# A nanobody against a Chloroflexota cupin

An isoleucine on one strand of the target, a cupin from Chloroflexota, meets the starting nanobody with both its side chain and its backbone. Around it lies a mix of nonpolar and charged residues. Every statement about binding here rests on a computed assessment of a modelled structure, not on a measurement.

Target sequence: MYFFDESELTEINRAEGVVLKTLWGEKIMMSLVELSAGAIVPEHVHENEQAGLVLEGEFEFIIGNESKLISKGEYYMIPGNIPHKVITGTKPARALDIFSPPREDYKR

Starting nanobody sequence: AVQLQASGGGFVQPGGSLRLSCAASGFTNRYGVMGWFRQAPGKEREFVSYISGSSRWTYYADSVKGRFTISRDNSKNTVYLQMNSLRAEDTATYYCAKEGYPGLLTSEGLYDYWGQGTQVTVSS

The two are predicted to dock like this:
């Protein structure tokens, strides 16, 4: 299958206010991230390289030693093993994340 | 070891003001979200306010909005809660806390480090 509707993605309730919808191939994963207003993902790290694009809203992204309020239409690239953290403000946000290799913990 | 020290509580008349402080030690608090919660005797602990690490976002429970102001001084690793127009229903032990888990910042379950409480008593 080459074409997917959002309803066909694997939904993961990562925490209250943090929902992921994922699909993956052999070498890459796409993860649609939905963040409620006032949601947080504390500092964490993974080997997977991560790219992304904010689709709706905005959030504060802390990557390594840098911090930026990132909003719709802006991109990011996070090398493997770089700590990062997300804090959503007063409005919901959505972002598309891409991982290589696929995150095994995001397949279920 | 991570420690949070809440202070500044006391006795005040209705309509009065108090300023609470929460000093942090044992970690760099630069980007940590800090929150205030309170608990009246016989009640569940409830959310009061939080402030993001950069101070970009503040949020308040409806019961205190417009009367309380949260702020922080990262050079001192300290968060403040300015409480104005105090009412009898604000009487409680006030706790500061630091986020540690993913989820919604109004939920006490997100906070993994808690200070000792400081008592605020509002009585005529």
């Amino acid at each position: 299958m080459y074409f997917f509707d959002e309803s066909e993605l694997t939904e993961i309730n990562r925490a209250e206010g943090v929902v992921l919808k994922t699909l993956w191939g052999e070498k890459i994963m796409m993860s649609l991230v939905e963040l409620s207003a006032g949601a947080i993902v504390p500092e964490h790290v993974h080997e997977n390289e991560q790219a992304g694009l904010v689709l709706e809203g905005e959030f504060e992204f802390i990557i390594g030693n840098e911090s930026k309020l990132i909003s719709k239409g802006e991109y990011y690239m996070i090398p493997g093993n770089i700590p990062h953290k997300v804090i959503t403000g007063t409005k919901p946000a959505r972002a598309l994340d891409i991982f290589s290799p696929p995150r095994e913990d995001y397949k279920r | 070891a991570v420690q949070l020290q809440a202070s500044g509580g006391g006795f005040v008349q209705p309509g009065g003001s108090l300023r609470l402080s929460c000093a942090a030690s044992g970690f760099t608090n630069r980007y940590g979200v800090m929150g205030w919660f309170r608990q009246a005797p016989g009640k569940e602990r409830e959310f009061v306010s939080y402030i993001s690490g950069s101070s970009r976002w503040t949020y308040y429970a409806d019961s205190v909005k417009g009367r309380f102001t949260i702020s922080r001084d990262n050079s001192k690793n300290t968060v403040y809660l300015q409480m104005n127009s105090l009412r009898a229903e604000d009487t409680a032990t006030y706790y500061c806390a630091k986020e540690g888990y993913p989820g919604l910042l109004t939920s006490e379950g997100l906070y993994d480090y808690w200070g000792q409480g400081t008592q605020v008593t509002v009585s005529s």

Numbering is sequential along each chain and follows no antibody scheme. The isoleucine is target Ile40, and the nanobody's CDR3 runs along its strand. CDR2 covers the area around target Glu60 and Ile87, while CDR1 reaches target Ile62, Ser67 and Lys85. Each round makes substitutions in the current lead, initially the starting nanobody, and is compared with it.

## CDR3 and the Ile40 strand

Round 1 makes the CDR3 substitution Ser107Arg, and predicted affinity decreases. The serine has no stable contact with the target, and the arginine variant cannot be placed reliably, so the contacts do not explain the loss. The starting design remains the lead.

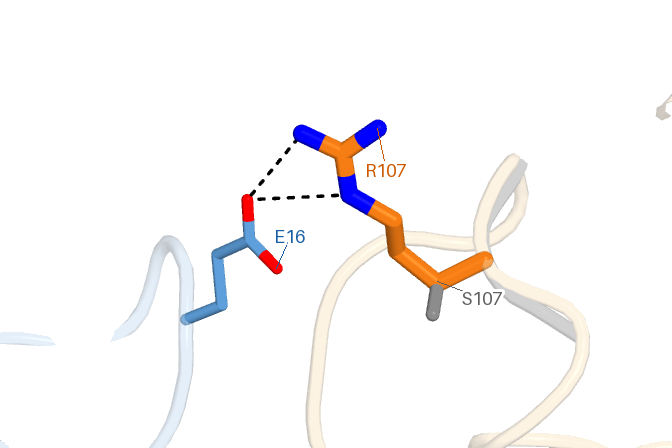
Ser107Arg is shown near target Glu16, with the old side chain gray, the new one orange and the target blue. The close-ups each come from a single predicted structure, whose polar contacts are dashed; the text follows the consensus of the predictions, so the two can differ.

Round 2 combines Val33Leu in CDR1 with Pro102Met and Leu105Phe in CDR3, which lowers predicted affinity. In the lead, Val33 touches target Ile40 and Ile87, Pro102 rests on target Ala15 and Pro42, and Leu105 lies against target Gly38 and Ile40. All three replacements are larger and may crowd the interface, but the variant's position is uncertain. None is kept.

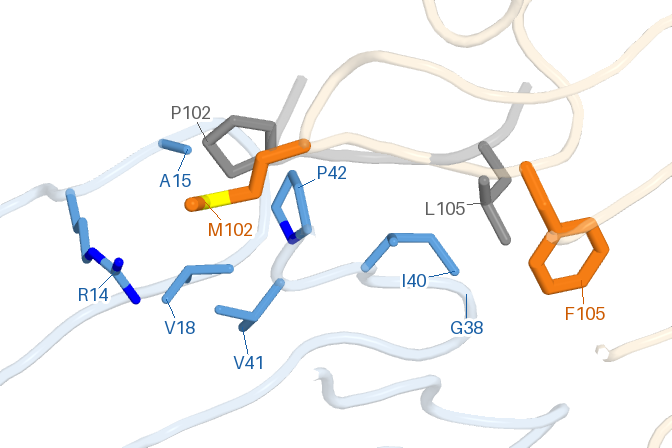
Pro102Met and Leu105Phe appear with target Ala15, Gly38, Ile40 and Pro42.

## CDR2 and the surface around Leu69

Predicted affinity also decreases in round 3, with Trp57Asn, Pro102Ile and Leu105Asn. The lead's Trp57 spreads across target Phe59, Glu60, Leu69 and Ile87 through Gly89. Small, polar asparagines would plausibly cover less nonpolar surface at 57 and 105, while losing the proline could loosen CDR3. No dependable complex emerges to separate these effects, and the lead stands.

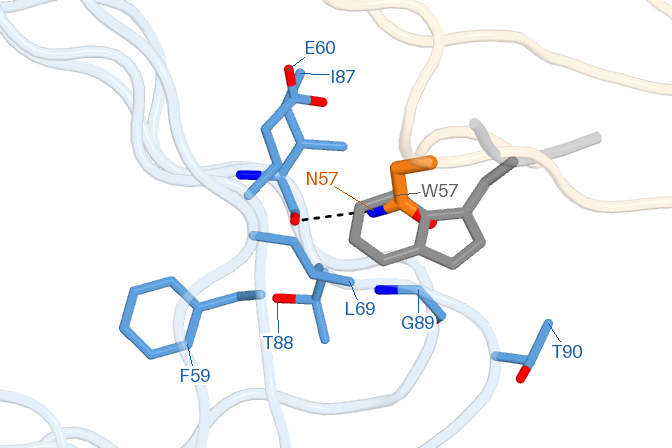
Trp57Asn faces target Phe59, Glu60, Leu69 and Ile87 through Thr90.

Round 4 tries Arg56His alone in CDR2, and predicted affinity falls. The arginine lies against target Leu69. Histidine is shorter and mostly uncharged, so it may be a poorer match for a surface that includes acidic Glu60, although the model cannot settle where this variant sits. Arg56 stays.

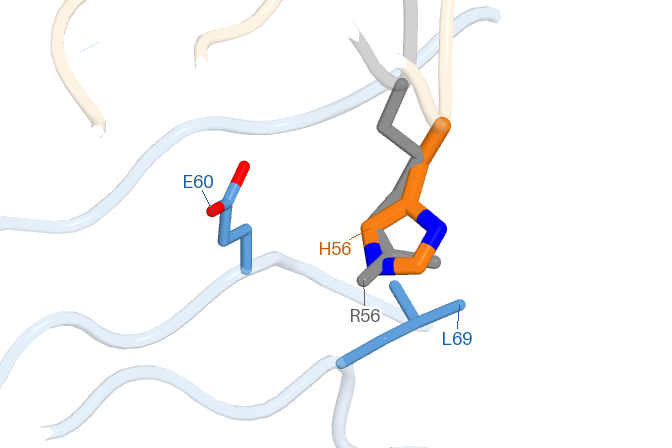
Arg56His is drawn beside target Glu60 and Leu69.

## CDR1 and the loop at Glu16

Round 5 introduces Tyr31Trp and Gly32Asn in CDR1 and Thr58Ile in CDR2, and predicted affinity increases sharply. Like the tyrosine, Trp31 rests on target Ile62 and Ser67 and makes a backbone hydrogen bond to target Lys85. Position 32 still only grazes Lys85, and position 58 still has no lasting contact.

Elsewhere, binder Trp57 gains a hydrogen bond to the backbone of target Ile87 and loses contact with Phe59 and Glu60. The larger ring at 31 may cover its patch better, but no substitution can be credited alone. All three enter the current lead.

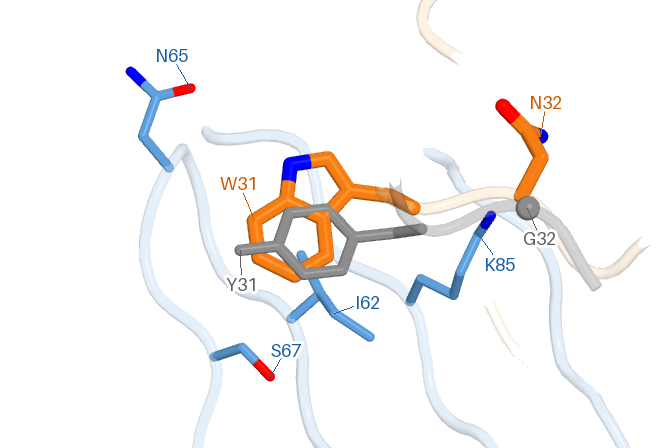
Tyr31Trp and Gly32Asn appear with target Ile62, Asn65, Ser67 and Lys85.

Trp31Gly, Asn32Tyr and Leu104Arg follow in round 6, with a large decrease in predicted affinity. Glycine removes the ring that covers target Ile62, and tyrosine adds bulk near Lys85. In CDR3, arginine replaces a leucine that fits against target Glu16, Gly17 and Ala39 and shares a backbone hydrogen bond with Glu16. Any of these could matter, and the variant, which has no reliable placement, is dropped.

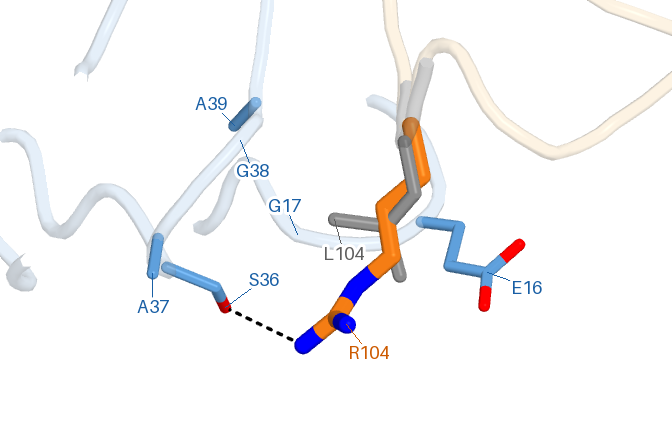
Leu104Arg is shown among target Glu16, Gly17 and Ser36 through Ala39.

## The Ile87 strand and its neighbors

In round 7, Trp57Gln comes with the CDR3 substitutions Gly100Trp and Leu110Tyr, and predicted affinity drops steeply. Glutamine gives up the aromatic surface lying over target Leu69 and Ile87 through Gly89. Large rings also arrive where Gly100 skims target Pro42 and Leu110 touches target Ile40. Lost packing and crowding are both possible, but the bound geometry is unresolved. The lead is unchanged.

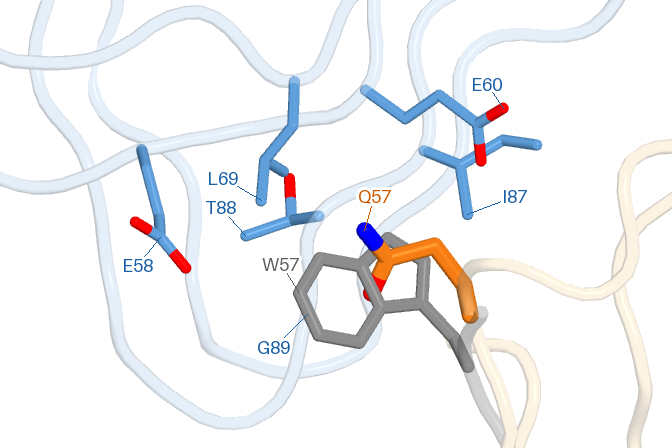
Trp57Gln is drawn with target Glu60, Leu69 and Ile87 through Gly89.

Round 8 brings Ser52Thr, Trp57Phe and Ser107Arg, and predicted affinity increases. In CDR2, Thr52 has an extra methyl group and settles against target Ile87, which the serine only brushes. Phe57 keeps the packing on target Leu69 and Ile87 through Gly89, though the hydrogen bond to Ile87 goes. Arg107 lies against target Glu16 and forms a salt bridge with it, and binder Arg56 now does the same with target Glu60.

All three substitutions are carried forward. Ser107Arg alone is unfavorable in round 1, so any benefit from it appears to depend on the rest of the binder.

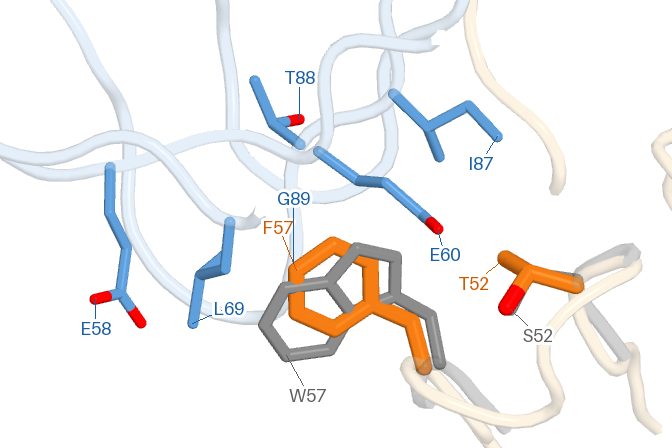
Trp57Phe and Ser52Thr face target Glu60, Leu69 and Ile87 through Gly89.

Val33Leu on its own, in round 9, greatly decreases predicted affinity. In the current lead, this CDR1 valine sits against target Ile40. Leucine loses that contact and makes only a glancing one with target Lys85. Both side chains are nonpolar, which suggests that the compact, branched shape of valine is what suits the space. Val33 is retained.

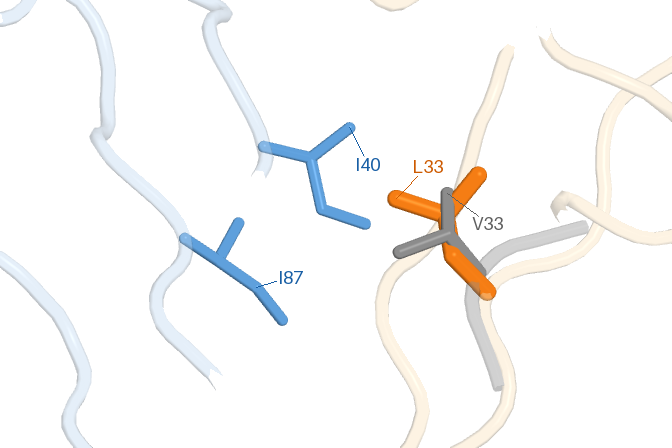
Val33Leu appears with target Ile40 and Ile87.

## CDR3 between Glu16 and Ile40

Round 10 tests Leu104Thr, and predicted affinity falls a long way. The leucine spans target Glu16, Gly17 and Ala39, whereas threonine touches only Glu16. The shorter, more polar side chain seems unable to reach from the target's loop to the neighboring strand, and the lead keeps Leu104.

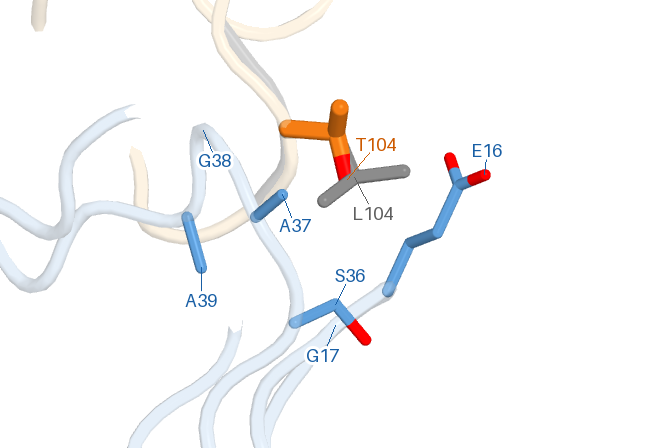
Leu104Thr is shown with target Glu16, Gly17 and Ala39.

With Arg30Tyr, Leu104Tyr and Leu105Phe, round 11 gives a large decrease in predicted affinity. The lead's Arg30, in CDR1, donates a hydrogen bond to the backbone of target Asn65, and its two leucines cover target Glu16, Gly17 and Gly38 through Ile40. Rigid rings may fit that surface less well, but there is no trustworthy model of the complex to check. The set is discarded.

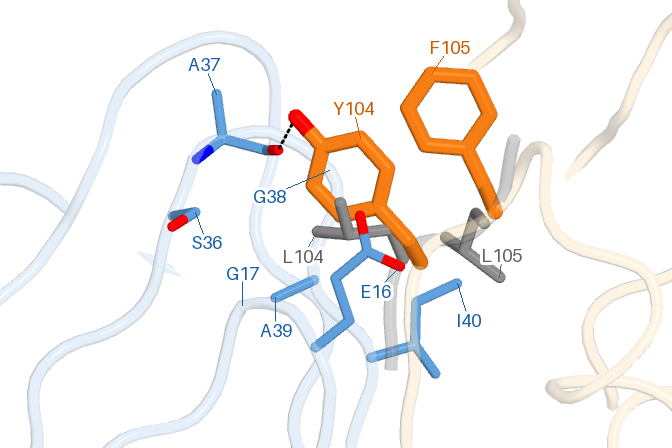
Leu104Tyr and Leu105Phe appear beside target Glu16, Gly17 and Gly38 through Ile40.

Round 12 makes Gly103Arg, and predicted affinity decreases sharply. The glycine forms a main-chain hydrogen bond with the backbone of target Ile40. Such a close approach probably leaves little room for a side chain, or needs glycine's flexibility. The arginine variant finds no convincing position, and Gly103 stays.

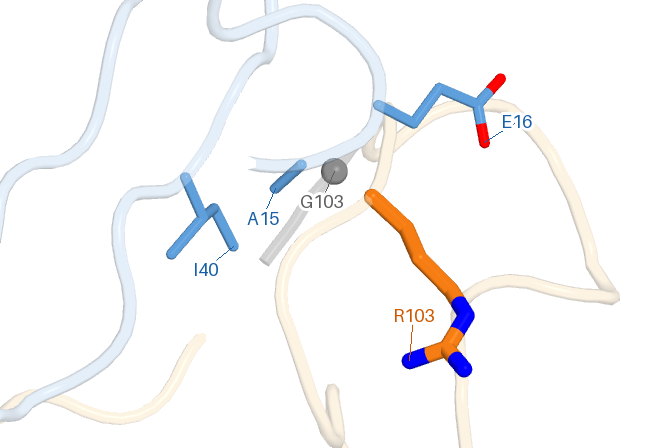
Gly103Arg is drawn with target Ala15, Glu16 and Ile40.

## CDR2 around Glu60

Predicted affinity drops heavily in round 13, which combines Thr52Ile, Phe57Tyr and Leu105Ile. Ile52 still meets target Ile87, and Ile105 preserves the contacts with target Gly38 and Ile40. Tyr57, however, leaves target Leu69 and Ile87 through Gly89 to lie against Glu60 and hydrogen bond with it.

Binder Ser54 loses its own hydrogen bond to Glu60, Arg56 loses its packing there, and binder Glu99 no longer rests on target Ile40. The added hydroxyl may draw the ring away and disturb its neighbors, though it is not tested alone. The lead holds.

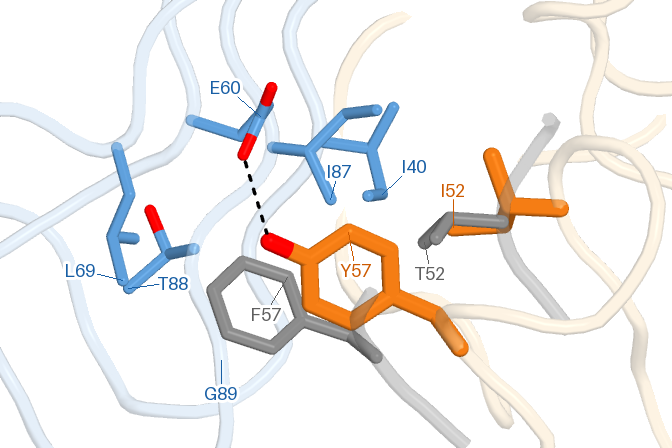
Phe57Tyr and Thr52Ile are shown with target Glu60, Leu69 and Ile87.

Round 14 applies Asn32Arg, Arg56His and Arg107Trp, and predicted affinity is much lower. Asn32 has only a marginal contact with target Lys85, but the lead's Arg56 and Arg107 form salt bridges with target Glu60 and Glu16, respectively. Removing both charges is a plausible cause, although the variant's binding mode is undetermined. None of the three is adopted.

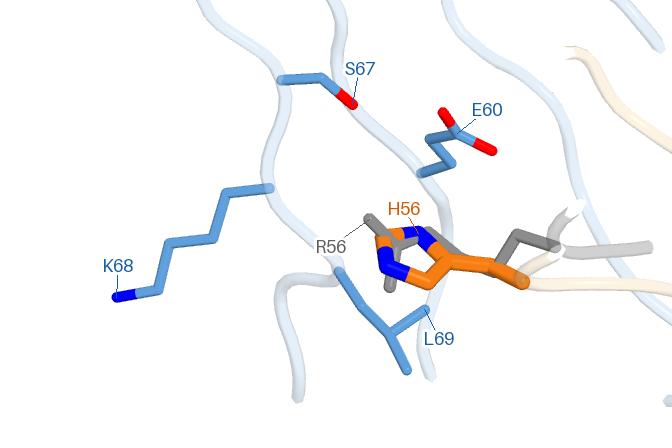
Arg56His appears with target Glu60 and Ser67 through Leu69.

## CDR3 across Ile40, Pro42 and Glu16

Leu110Ala is the only substitution in round 15, and it increases predicted affinity. The leucine presses against target Ile40, while alanine hardly reaches it. Reduced contact does not itself explain the gain, though a smaller residue might let the rest of CDR3 sit more comfortably. Ala110 joins the current lead.

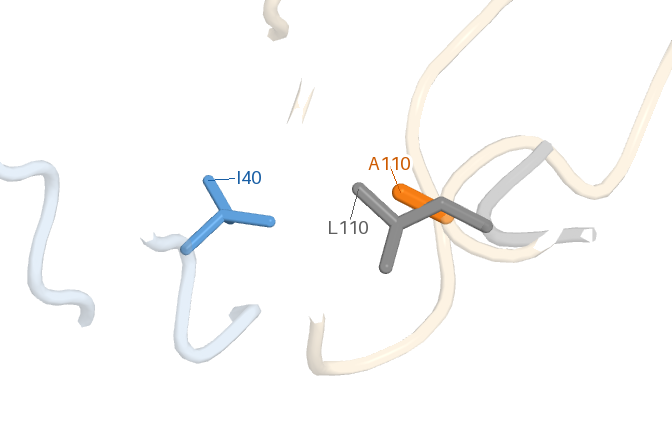
Leu110Ala is shown next to target Ile40.

Round 16 tries Glu99Phe, and a steep decrease in predicted affinity follows. This CDR3 glutamate lies against target Ile40 and forms a salt bridge with target Lys85. Phenylalanine cannot pair with the lysine and adds bulk, either of which could account for the loss. The variant cannot be positioned with confidence, and Glu99 remains.

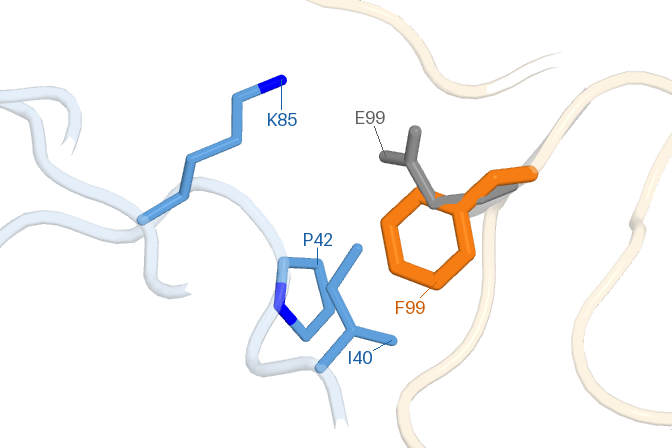
Glu99Phe is drawn among target Ile40, Pro42 and Lys85.

In round 17, Pro102Phe, Leu105Ala and Arg107Ser together decrease predicted affinity. Phe102 keeps the proline's contacts with target Ala15 and Pro42 and adds Arg14 and Val41. Ala105 still meets target Gly38 and Ile40, while Ser107 offers target Glu16 a hydrogen bond in place of a salt bridge.

Binder Val33 gains contact with target Ile40, but Arg56 loses packing on target Glu60 and Phe57 on target Ile87. The added contacts apparently do not make up for what is lost, and the lead is unchanged.

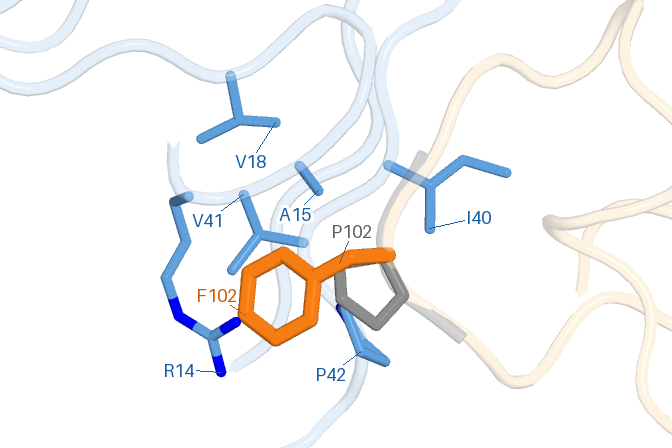
Pro102Phe faces target Arg14, Ala15, Val41 and Pro42.

Round 18 makes Tyr101Asp, and predicted affinity stays about level. Either residue only skims target Ile40 and Pro42, which may be why so large a change in size and charge is tolerated. The current lead keeps Tyr101.

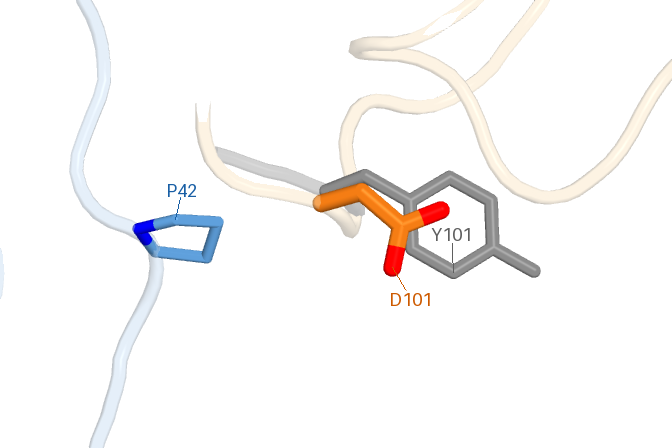
Tyr101Asp is shown near target Pro42.

Round 19 combines Asn32Tyr, Thr52Ser and Leu104Thr, and predicted affinity decreases greatly. Position 32 remains at the fringe of target Lys85, and Ser52 gives up target Ile87 for a faint contact with Glu60. Thr104 touches target Glu16 and hydrogen bonds to its backbone, but loses Gly17 and Ala39. Round 10 makes this substitution a likely contributor, and the set is not kept.

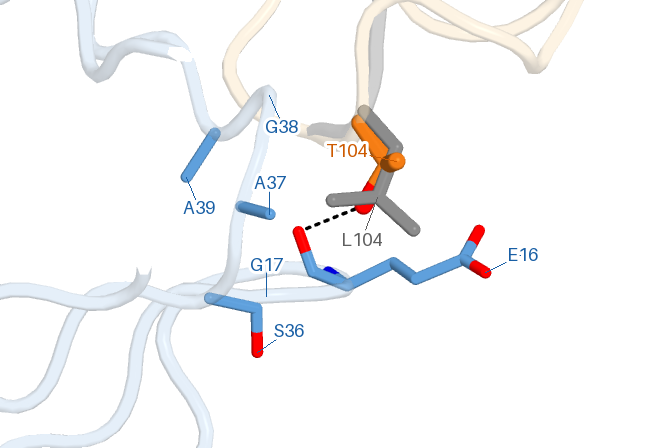
Leu104Thr appears with target Glu16, Gly17 and Ser36 through Ala39.

## The whole interface

The best design is the lead from round 15, with a predicted affinity far above that of the start and a confidently modelled interface. It carries Tyr31Trp, Gly32Asn, Ser52Thr, Trp57Phe, Thr58Ile, Ser107Arg and Leu110Ala.

Final nanobody sequence: AVQLQASGGGFVQPGGSLRLSCAASGFTNRWNVMGWFRQAPGKEREFVSYITGSSRFIYYADSVKGRFTISRDNSKNTVYLQMNSLRAEDTATYYCAKEGYPGLLTREGAYDYWGQGTQVTVSS

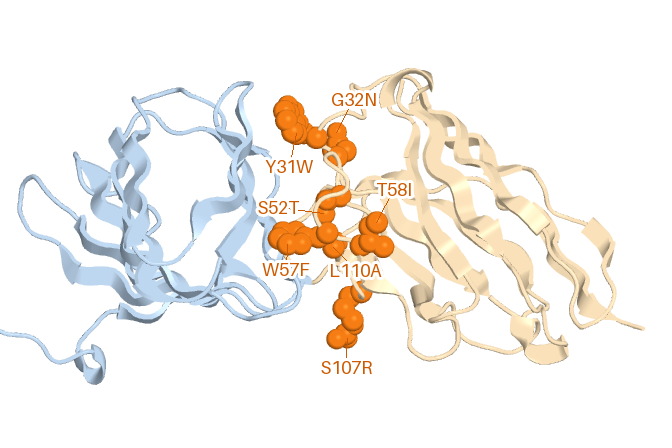
The final complex shows the target in pale blue and the binder in pale orange, with side chains that differ from the start as orange spheres.

The predictions favor a CDR3 that lies close along the target's Ile40 strand, with Gly103 and Leu105 making backbone hydrogen bonds to target Ile40 and Gly38. Pro102 rests on target Ala15 and Pro42, Leu104 supplies nonpolar reach to target Gly17 and Ala39, and alanine is preferred to leucine at 110.

In the other loops, the favored design has tryptophan at 31 over target Ile62, and phenylalanine at 57 with compact Val33 and Thr52 around target Ile87. Polar partners complete the interface: binder Glu99 pairs with target Lys85, binder Arg56 and Ser54 with target Glu60, and, in this setting, binder Arg107 with target Glu16.

Single substitutions in the models argue against leucine at 33, histidine at 56, phenylalanine at 99, arginine at 103 and threonine at 104. Combined substitutions suggest, less firmly, avoiding tyrosine or a polar amide at 57 and aromatic rings at 104 and 105.